Substitutions in a nanobody directed at an anti-anti-sigma regulatory factor

Target, an anti-anti-sigma regulatory factor from Gammaproteobacteria: MNPGKILVAQSQGIYIVKFLGDVRLNLCSTLDQYTDQMFADEFFKTVIIDLTETDCIDSTCLGQLAKISILYKEKYGQLPTIVSTRDDVNRILTSMGFDQVFYIVNELVSKVEYLEELPEQTVSEEQMKKQVLQAHKLLMDMNENNRDAFQDLVKSLEEN

Starting nanobody: QVQLQESGGGLVQAGGSLRLSCAASGNNFSEMPMGWYRQAPGKEREFVAGIFLSFAGYADSVKGRFTISRDNAKNTVYLQMNSLKPEDTAVYYCAALDLGRIMTYWGQGTQVTVSS

This is the structural model for those sequences.
């Protein structure tokens, strides 16, 4: 098991969010908190999601990325960018419909020298349930294939 | 790669009880949403119960009669079926959702037959 990390950088409203390793639901609260912080920044201009060193990204984290796309489109009427080079990650993104909600590119235009790791947060099982539920509802709203894939998971969590 | 093996099916009289087991092989069992589905002859497969961490949910038709549980030490999910009705007759399938591959793995199924 290769625990994941989230690295971030920001300069003059341009945010880079980079995921390393095996990105799982344990990082979703950290990502969500940073997302709120990023969009509350009055100088926010854009965000670039870097998946080039991501080994695995689970559907809960993908749902958090979908939230970023929704917020960005609401504010600017445009799609944010994902950088992704690995075939296995690209296939997951495409199968989930992420090519419709992000510009997916295969390289960064420039290097970022200073990335800081976001500290992982410990969350209760109840908070984890809420994160999973929200993320999968967002994925389900993207298209019918996603709705079919996750409707039973969402049903099992909502009945508690 | 996740492999699932159901057991515990059989013939039981209405009003009786039965406990199904689903043994899972593979990594990250404790983090996987797991569930039971069933398919009666000539019908589509339907959701019965699901479990994620300590949270469980049920189809309306089985709520109050069926209980799903998991034992992470044994990599096993259970379905305790009480107050069985002839309408519960079906092949019961165990399922596991791999959130990282966004893929559902299915067992081969176990027959449950409830007689009047």
């Amino acid at each position: 098991m290769n625990p994941g990390k989230i690295l971030v950088a920001q300069s003059q409203g341009i945010y880079i969010v980079k995921f390393l390793g095996d990105v799982r639901l344990n990082l979703c609260s950290t990502l969500d908190q940073y997302t709120d912080q990023m969009f509350a920044d009055e100088f926010f201009k854009t965000v670039i999601i870097d998946l080039t060193e991501t080994d695995c990204i689970d559907s809960t984290c993908l749902g958090q990325l979908a939230k970023i796309s929704i917020l960005y489109k609401e504010k600017y009427g445009q799609l944010p960018t994902i950088v992704s080079t690995r075939d296995d990650v690209n296939r997951i993104l495409t199968s989930m419909g992420f090519d419709q909600v992000f510009y997916i590119v295969n390289e960064l235009v420039s290097k970022v020298e200073y990335l800081e790791e976001l500290p992982e947060q410990t969350v209760s099982e109840e908070q984890m349930k809420k994160q999973v539920l929200q993320a999968h509802k967002l994925l389900m709203d993207m298209n019918e294939n996603n709705r079919d894939a996750f409707q039973d998971l969402v049903k099992s969590l909502e009945e508690n | 790669q996740v492999q699932l093996q159901e057991s515990g099916g059989g013939l039981v009289q209405a009003g009786g009880s039965l406990r199904l087991s689903c043994a899972a092989s593979g990594n990250n069992f404790s983090e996987m949403p797991m569930g039971w589905y069933r398919q009666a002859p000539g019908k589509e497969r339907e959701f019965v119960a699901g479990i994620f961490l300590s949270f469980a949910g049920y189809a309306d038709s089985v709520k109050g009669r069926f209980t799903i549980s998991r034992d992470n030490a044994k990599n096993t999910v259970y379905l305790q079926m009480n107050s069985l009705k002839p309408e519960d007759t079906a092949v019961y399938y165990c399922a596991a959702l791999d959130l990282g591959r966004i893929m559902t793995y299915w067992g081969q199924g176990t027959q449950v037959t409830v007689s009047s």

Residues are numbered sequentially along each chain, not by an antibody scheme. The site comprises target helix residues around E125–H136 and F150–E159, together with R24, L25, C56–S59, M96 and N160. Initially, the nanobody's CDR1 meets target R24 and L153, CDR2 lies against E125–V132, L157 and N160, and CDR3 reaches S59, M96 and F150. Framework residues cover target D152, K155 and S156. All structures and binding outcomes here are computational predictions, with no experimental measurement behind them.

1. G100E replaces a CDR3 glycine that grazes target C56, I57, D58 and I92. The variant scores level with the starting design and is not kept. E100 packs against target R24 and forms a salt bridge with it, a gain perhaps offset by the nearby acidic D58.

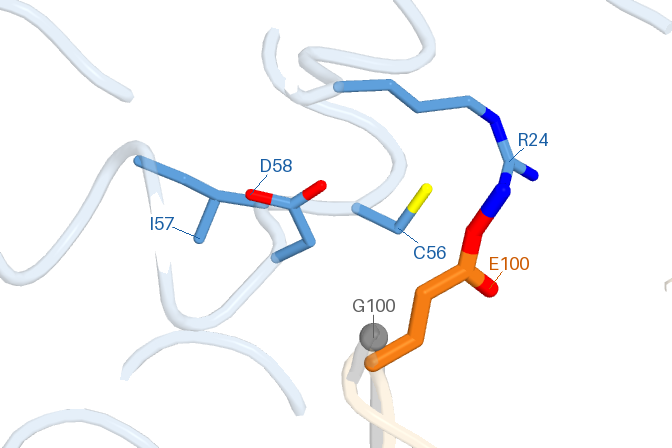
G100E beside target R24, C56, I57 and D58, with the old side chain gray, the new one orange and target residues blue. These views use one predicted model apiece and draw its polar contacts as dashes; the discussion ignores those that don't recur across predictions.

2. M34I alters a CDR1 residue with no stable target contact, and G100F replaces the same glycine. Predicted binding is essentially unchanged, so the starting design stays. I34 also lacks stable contact. F100 lies against target R24 and C56–D58, while nanobody L53 loses its packing on target E125, so gain and loss may cancel.

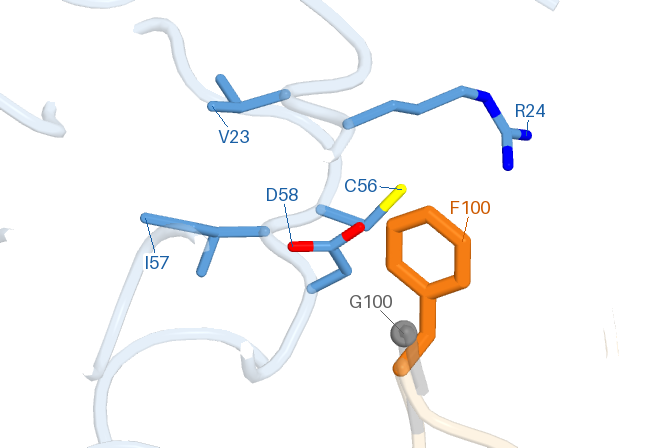
G100F with target V23, R24 and C56–D58.

3. P33L replaces a CDR1 proline resting on target L153. The variant outperforms the starting design in silico and becomes the working design. L33 retains that contact, nanobody F52 and F55 gain packing on target L153 and L157 respectively, and nanobody D98 forms a salt bridge with target R24. Exchanging the rigid proline may let the surrounding loops settle closer.

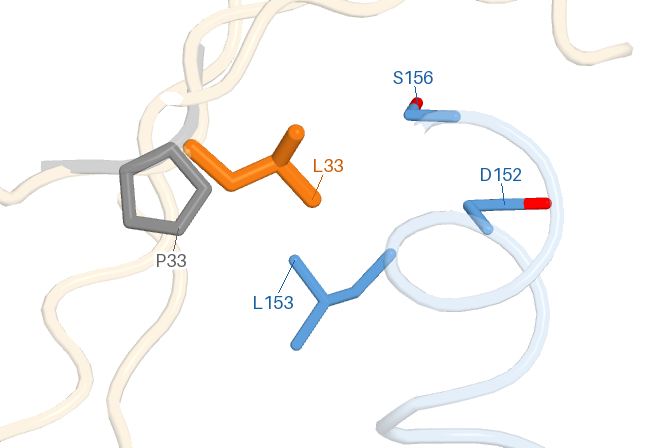
P33L with target D152, L153 and S156.

4. G50P and L53N alter CDR2, where G50 brushes target S156 and L53 packs against target E125 and M128. The variant scores far below the working design and is dropped. No reliable binding pose emerges. Proline may distort the strand, or asparagine may forfeit nonpolar contact.

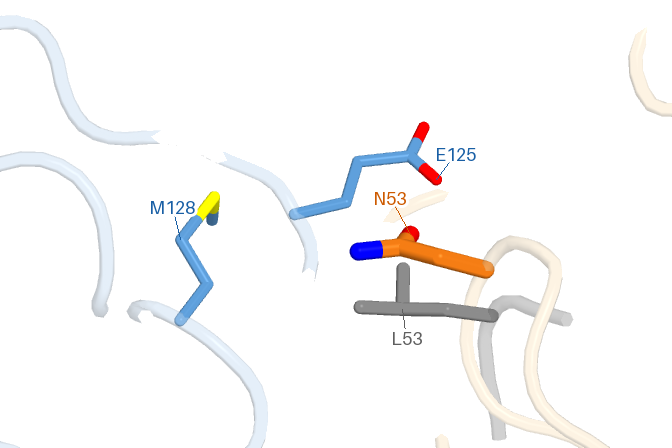
L53N with target E125 and M128.

5. G50F alone replaces the glycine next to target S156. Predicted binding is much weaker, and the substitution is rejected. The model again finds no dependable pose, suggesting that there is little room for a side chain here.

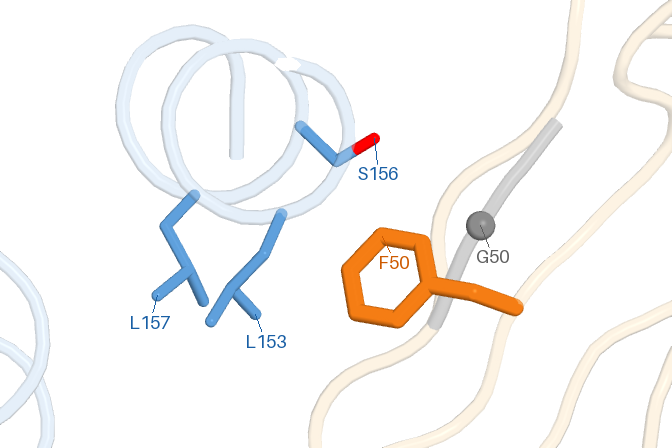
G50F with target L153, S156 and L157.

6. L53Y exchanges the leucine lying on target E125 and M128. The variant ties with the working design, which is retained. Y53 packs only against M128, so this position appears to tolerate a ring without profiting from it.

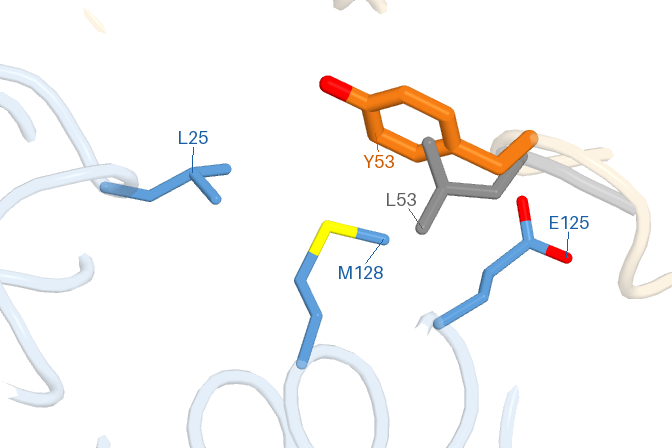
L53Y with target L25, E125 and M128.

7. A56G alters a CDR2 residue whose backbone hydrogen-bonds to target N160. L99D replaces a CDR3 leucine that packs on target H136 and shares a backbone hydrogen bond with target S59. The modelled interface deteriorates, and neither is kept. G56 preserves its bond, but D99 bonds to target R24 instead of S59. The pose shifts and nanobody Y37 leaves target D152. A charge replacing the leucine plausibly dislodges CDR3, although added flexibility at G56 could contribute.

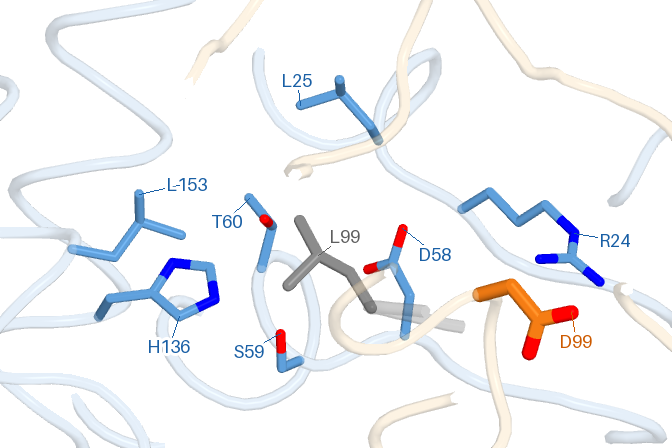
L99D with target R24, L25, D58–T60, H136 and L153.

8. G50Y and A59D replace CDR2 residues that lightly contact target S156 and K155, respectively. The variant is far inferior by the score and is discarded. Its pose is uncertain. Crowding at position 50 could suffice, as with G50F, leaving the effect of D59 unknown.

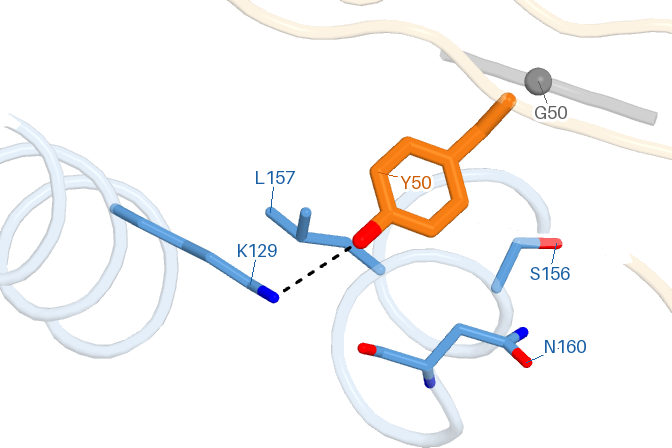
G50Y with target K129, S156, L157 and N160.

9. G57Q replaces a CDR2 glycine that skims target K155, S156 and E159. It underperforms severely in silico and is not adopted. With no trustworthy pose, contacts cannot explain this, but glutamine may crowd the target helix or disfavor a backbone shape open to glycine.

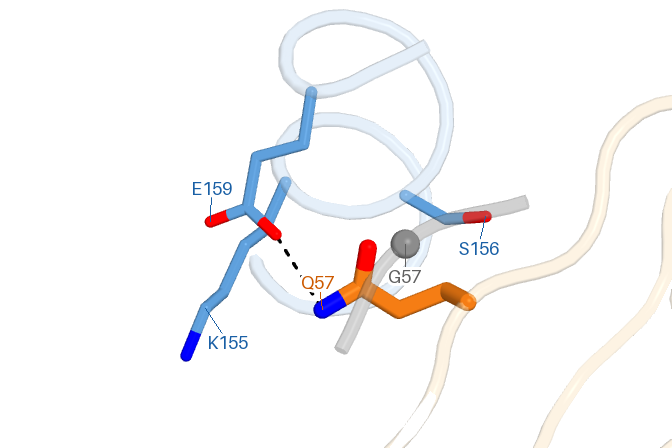
G57Q with target K155, S156 and E159.

10. L33F enlarges the residue on target L153, and M34I again changes its noncontacting neighbor. Predicted binding is much stronger, and both substitutions enter the working design. F33 spans target D152, L153 and S156, while I34 still makes no stable contact. Broader coverage of the helix by the ring is the likely cause, though an indirect contribution from I34 is not excluded.

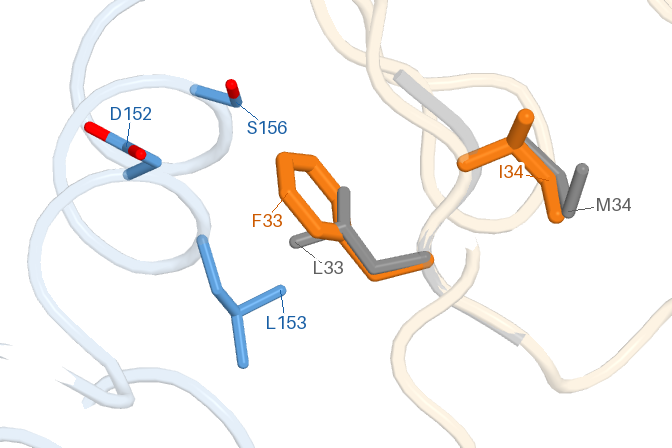
L33F and M34I with target D152, L153 and S156.

11. F55Y alters a CDR2 ring lying on target E125, K129, L157 and N160, and G100L replaces the glycine grazing target R24 and C56–D58. The modelled interface improves, and both are carried forward. Y55 preserves the packing and adds a hydrogen bond to target E126, while L100 packs against the residues that glycine only brushed. The hydroxyl is an attractive explanation, since earlier side chains at position 100 brought no evident gain, but neither substitution is tested alone.

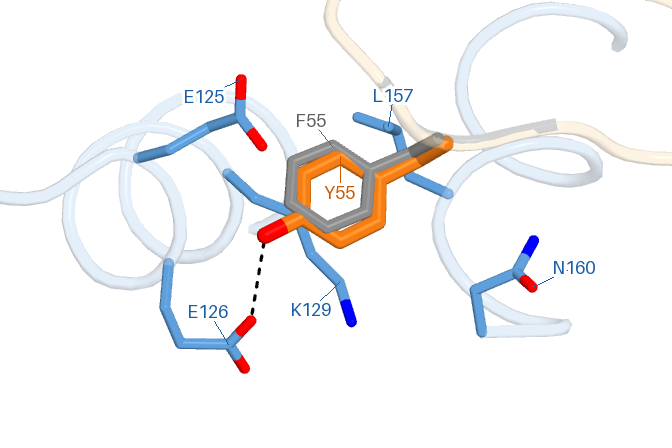
F55Y with target E125, E126, K129, L157 and N160.

12. E31D shortens the CDR1 side chain salt-bridged to target R24, and Y55H replaces the tyrosine bonded to target E126. The variant scores below the working design and is set aside. D31 hardly reaches R24. H55 packs only on target K129 and L157 and loses the E126 bond. Both replacements seem too short, and a new backbone hydrogen bond between nanobody S54 and target E125 does not compensate.

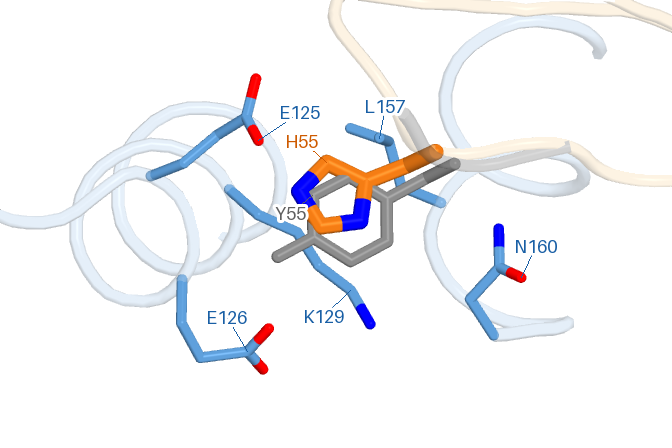
Y55H with target E125, E126, K129, L157 and N160.

13. G50N replaces the glycine by target S156, and L53I the leucine on target E125 and M128. Predicted binding is far weaker, so the working design stands. I53 keeps both contacts and N50 hydrogen-bonds to S156, yet nanobody Y37 and F47 lose target D152. The added side chain at position 50 probably props the framework away from the helix.

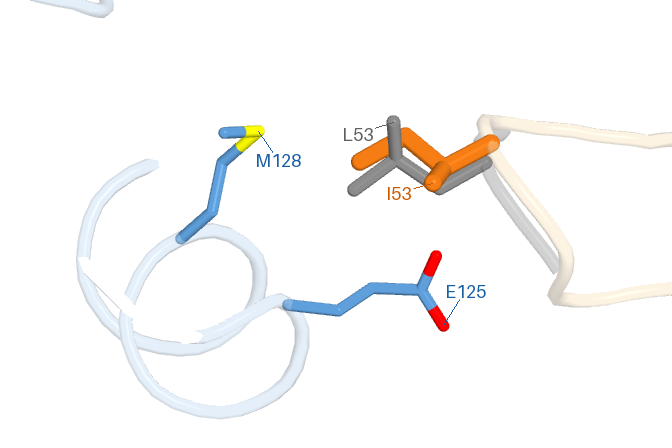
L53I with target E125 and M128.

14. G50Y revisits the glycine near target S156, while A56S alters the residue bonded through its backbone to target N160. The variant falls far below the working design by the score and is rejected. Y50 packs on target S156, L157 and N160, but S56 loses its bond, and framework packing on target D152 and K155 disappears. The tyrosine appears to make its contacts by displacing existing ones.

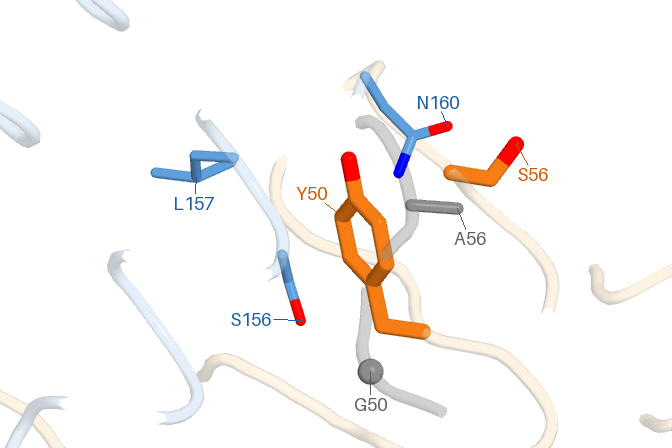
G50Y and A56S with target S156, L157 and N160.

15. F52T replaces a CDR2 ring packed against target V132, L153 and L157, and R101W a CDR3 arginine that just reaches target C56. The modelled interface deteriorates sharply, and neither is retained. W101 gains packing on target C56 and I92 and a backbone hydrogen bond with R91. T52, however, only grazes L153, and nanobody L53 and S54 lose their hold on target E125 and M128. Vacating the hydrophobic patch likely loosens CDR2, and the effect of W101 alone is unknown.

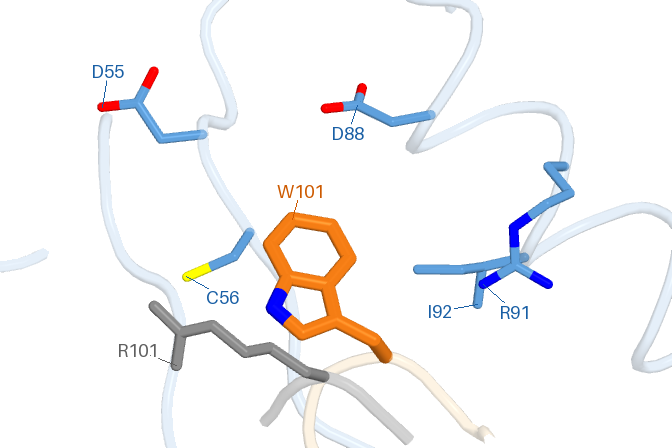
R101W with target D55, C56, D88, R91 and I92.

16. Y55R replaces the tyrosine contacting target E125, E126, K129, L157 and N160, and L99V the leucine backbone-bonded to target S59. The variant underperforms in silico and is not kept. V99 preserves the bond. R55 loses E125 and E126 and sits near the like-charged K129. Nanobody L53 also loses its packing, and F33 leaves target S156. Charge repulsion may unsettle CDR2, though the smaller valine could share responsibility.

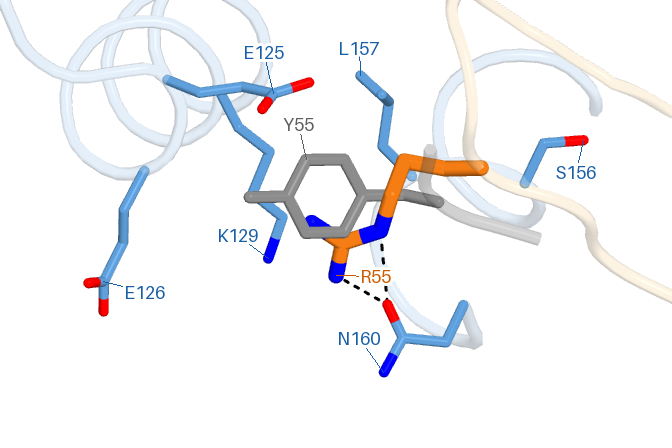
Y55R with target E125, E126, K129, S156, L157 and N160.

17. N28Y replaces a CDR1 asparagine hydrogen-bonded to target R24. Predicted binding is about the same, and N28 remains. Y28 packs on target M1 and R24, apparently an even trade for the hydrogen bond.

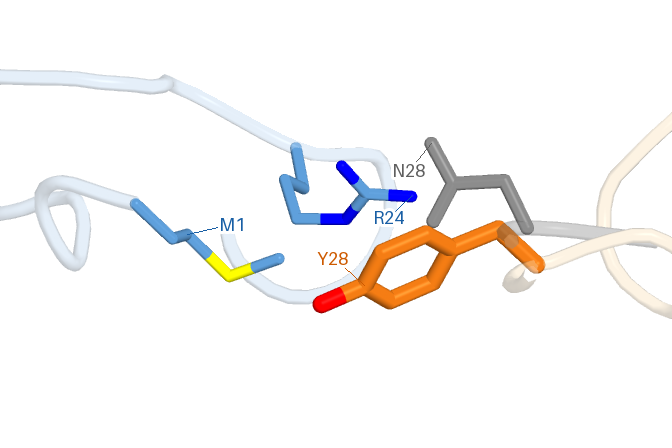
N28Y with target M1 and R24.

The best design overall is variant 11, which carries P33F, M34I, F55Y and G100L relative to the start. It scores far above the starting nanobody, and its interface is predicted with confidence.

Final nanobody: QVQLQESGGGLVQAGGSLRLSCAASGNNFSEMFIGWYRQAPGKEREFVAGIFLSYAGYADSVKGRFTISRDNAKNTVYLQMNSLKPEDTAVYYCAALDLLRIMTYWGQGTQVTVSS

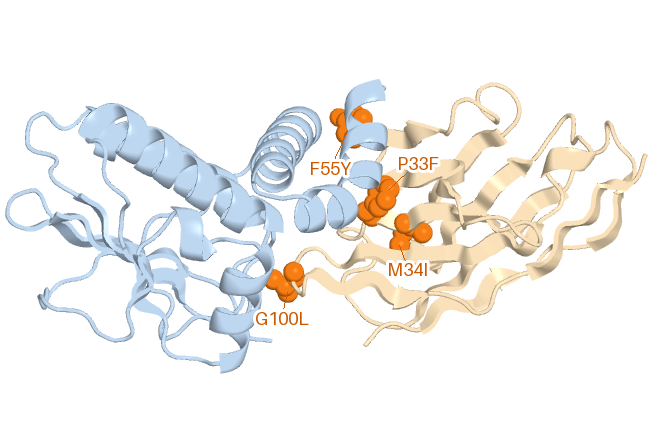
The final complex, with the target pale blue, the nanobody pale orange and side chains differing from the start as orange spheres.

For this target, the predictions favor a binder that lies close along the D152–N160 segment. Aromatic side chains at nanobody positions 33 and 52 cover the hydrophobic surface around target L153, while framework Y37 and F47 hold target D152 and K155. Position 55 suits tyrosine, which packs on target K129 and L157 and reaches E126. Position 53 accepts leucine or tyrosine against target M128. The favored design also keeps polar links from nanobody N28 and E31 to target R24, S54 to E125 and K63 to E159, and backbone bonds from nanobody A56 to target N160 and L99 to S59. Leucine fits at position 100, though its separate benefit is unproven.

The predictions argue most strongly for keeping glycine at nanobody positions 50 and 57. On the less certain evidence of paired substitutions, they also disfavor a small residue at 52, a shorter acid at 31, histidine or arginine at 55, and aspartate at 99. New contacts appear to help only when the existing fit along the helix survives.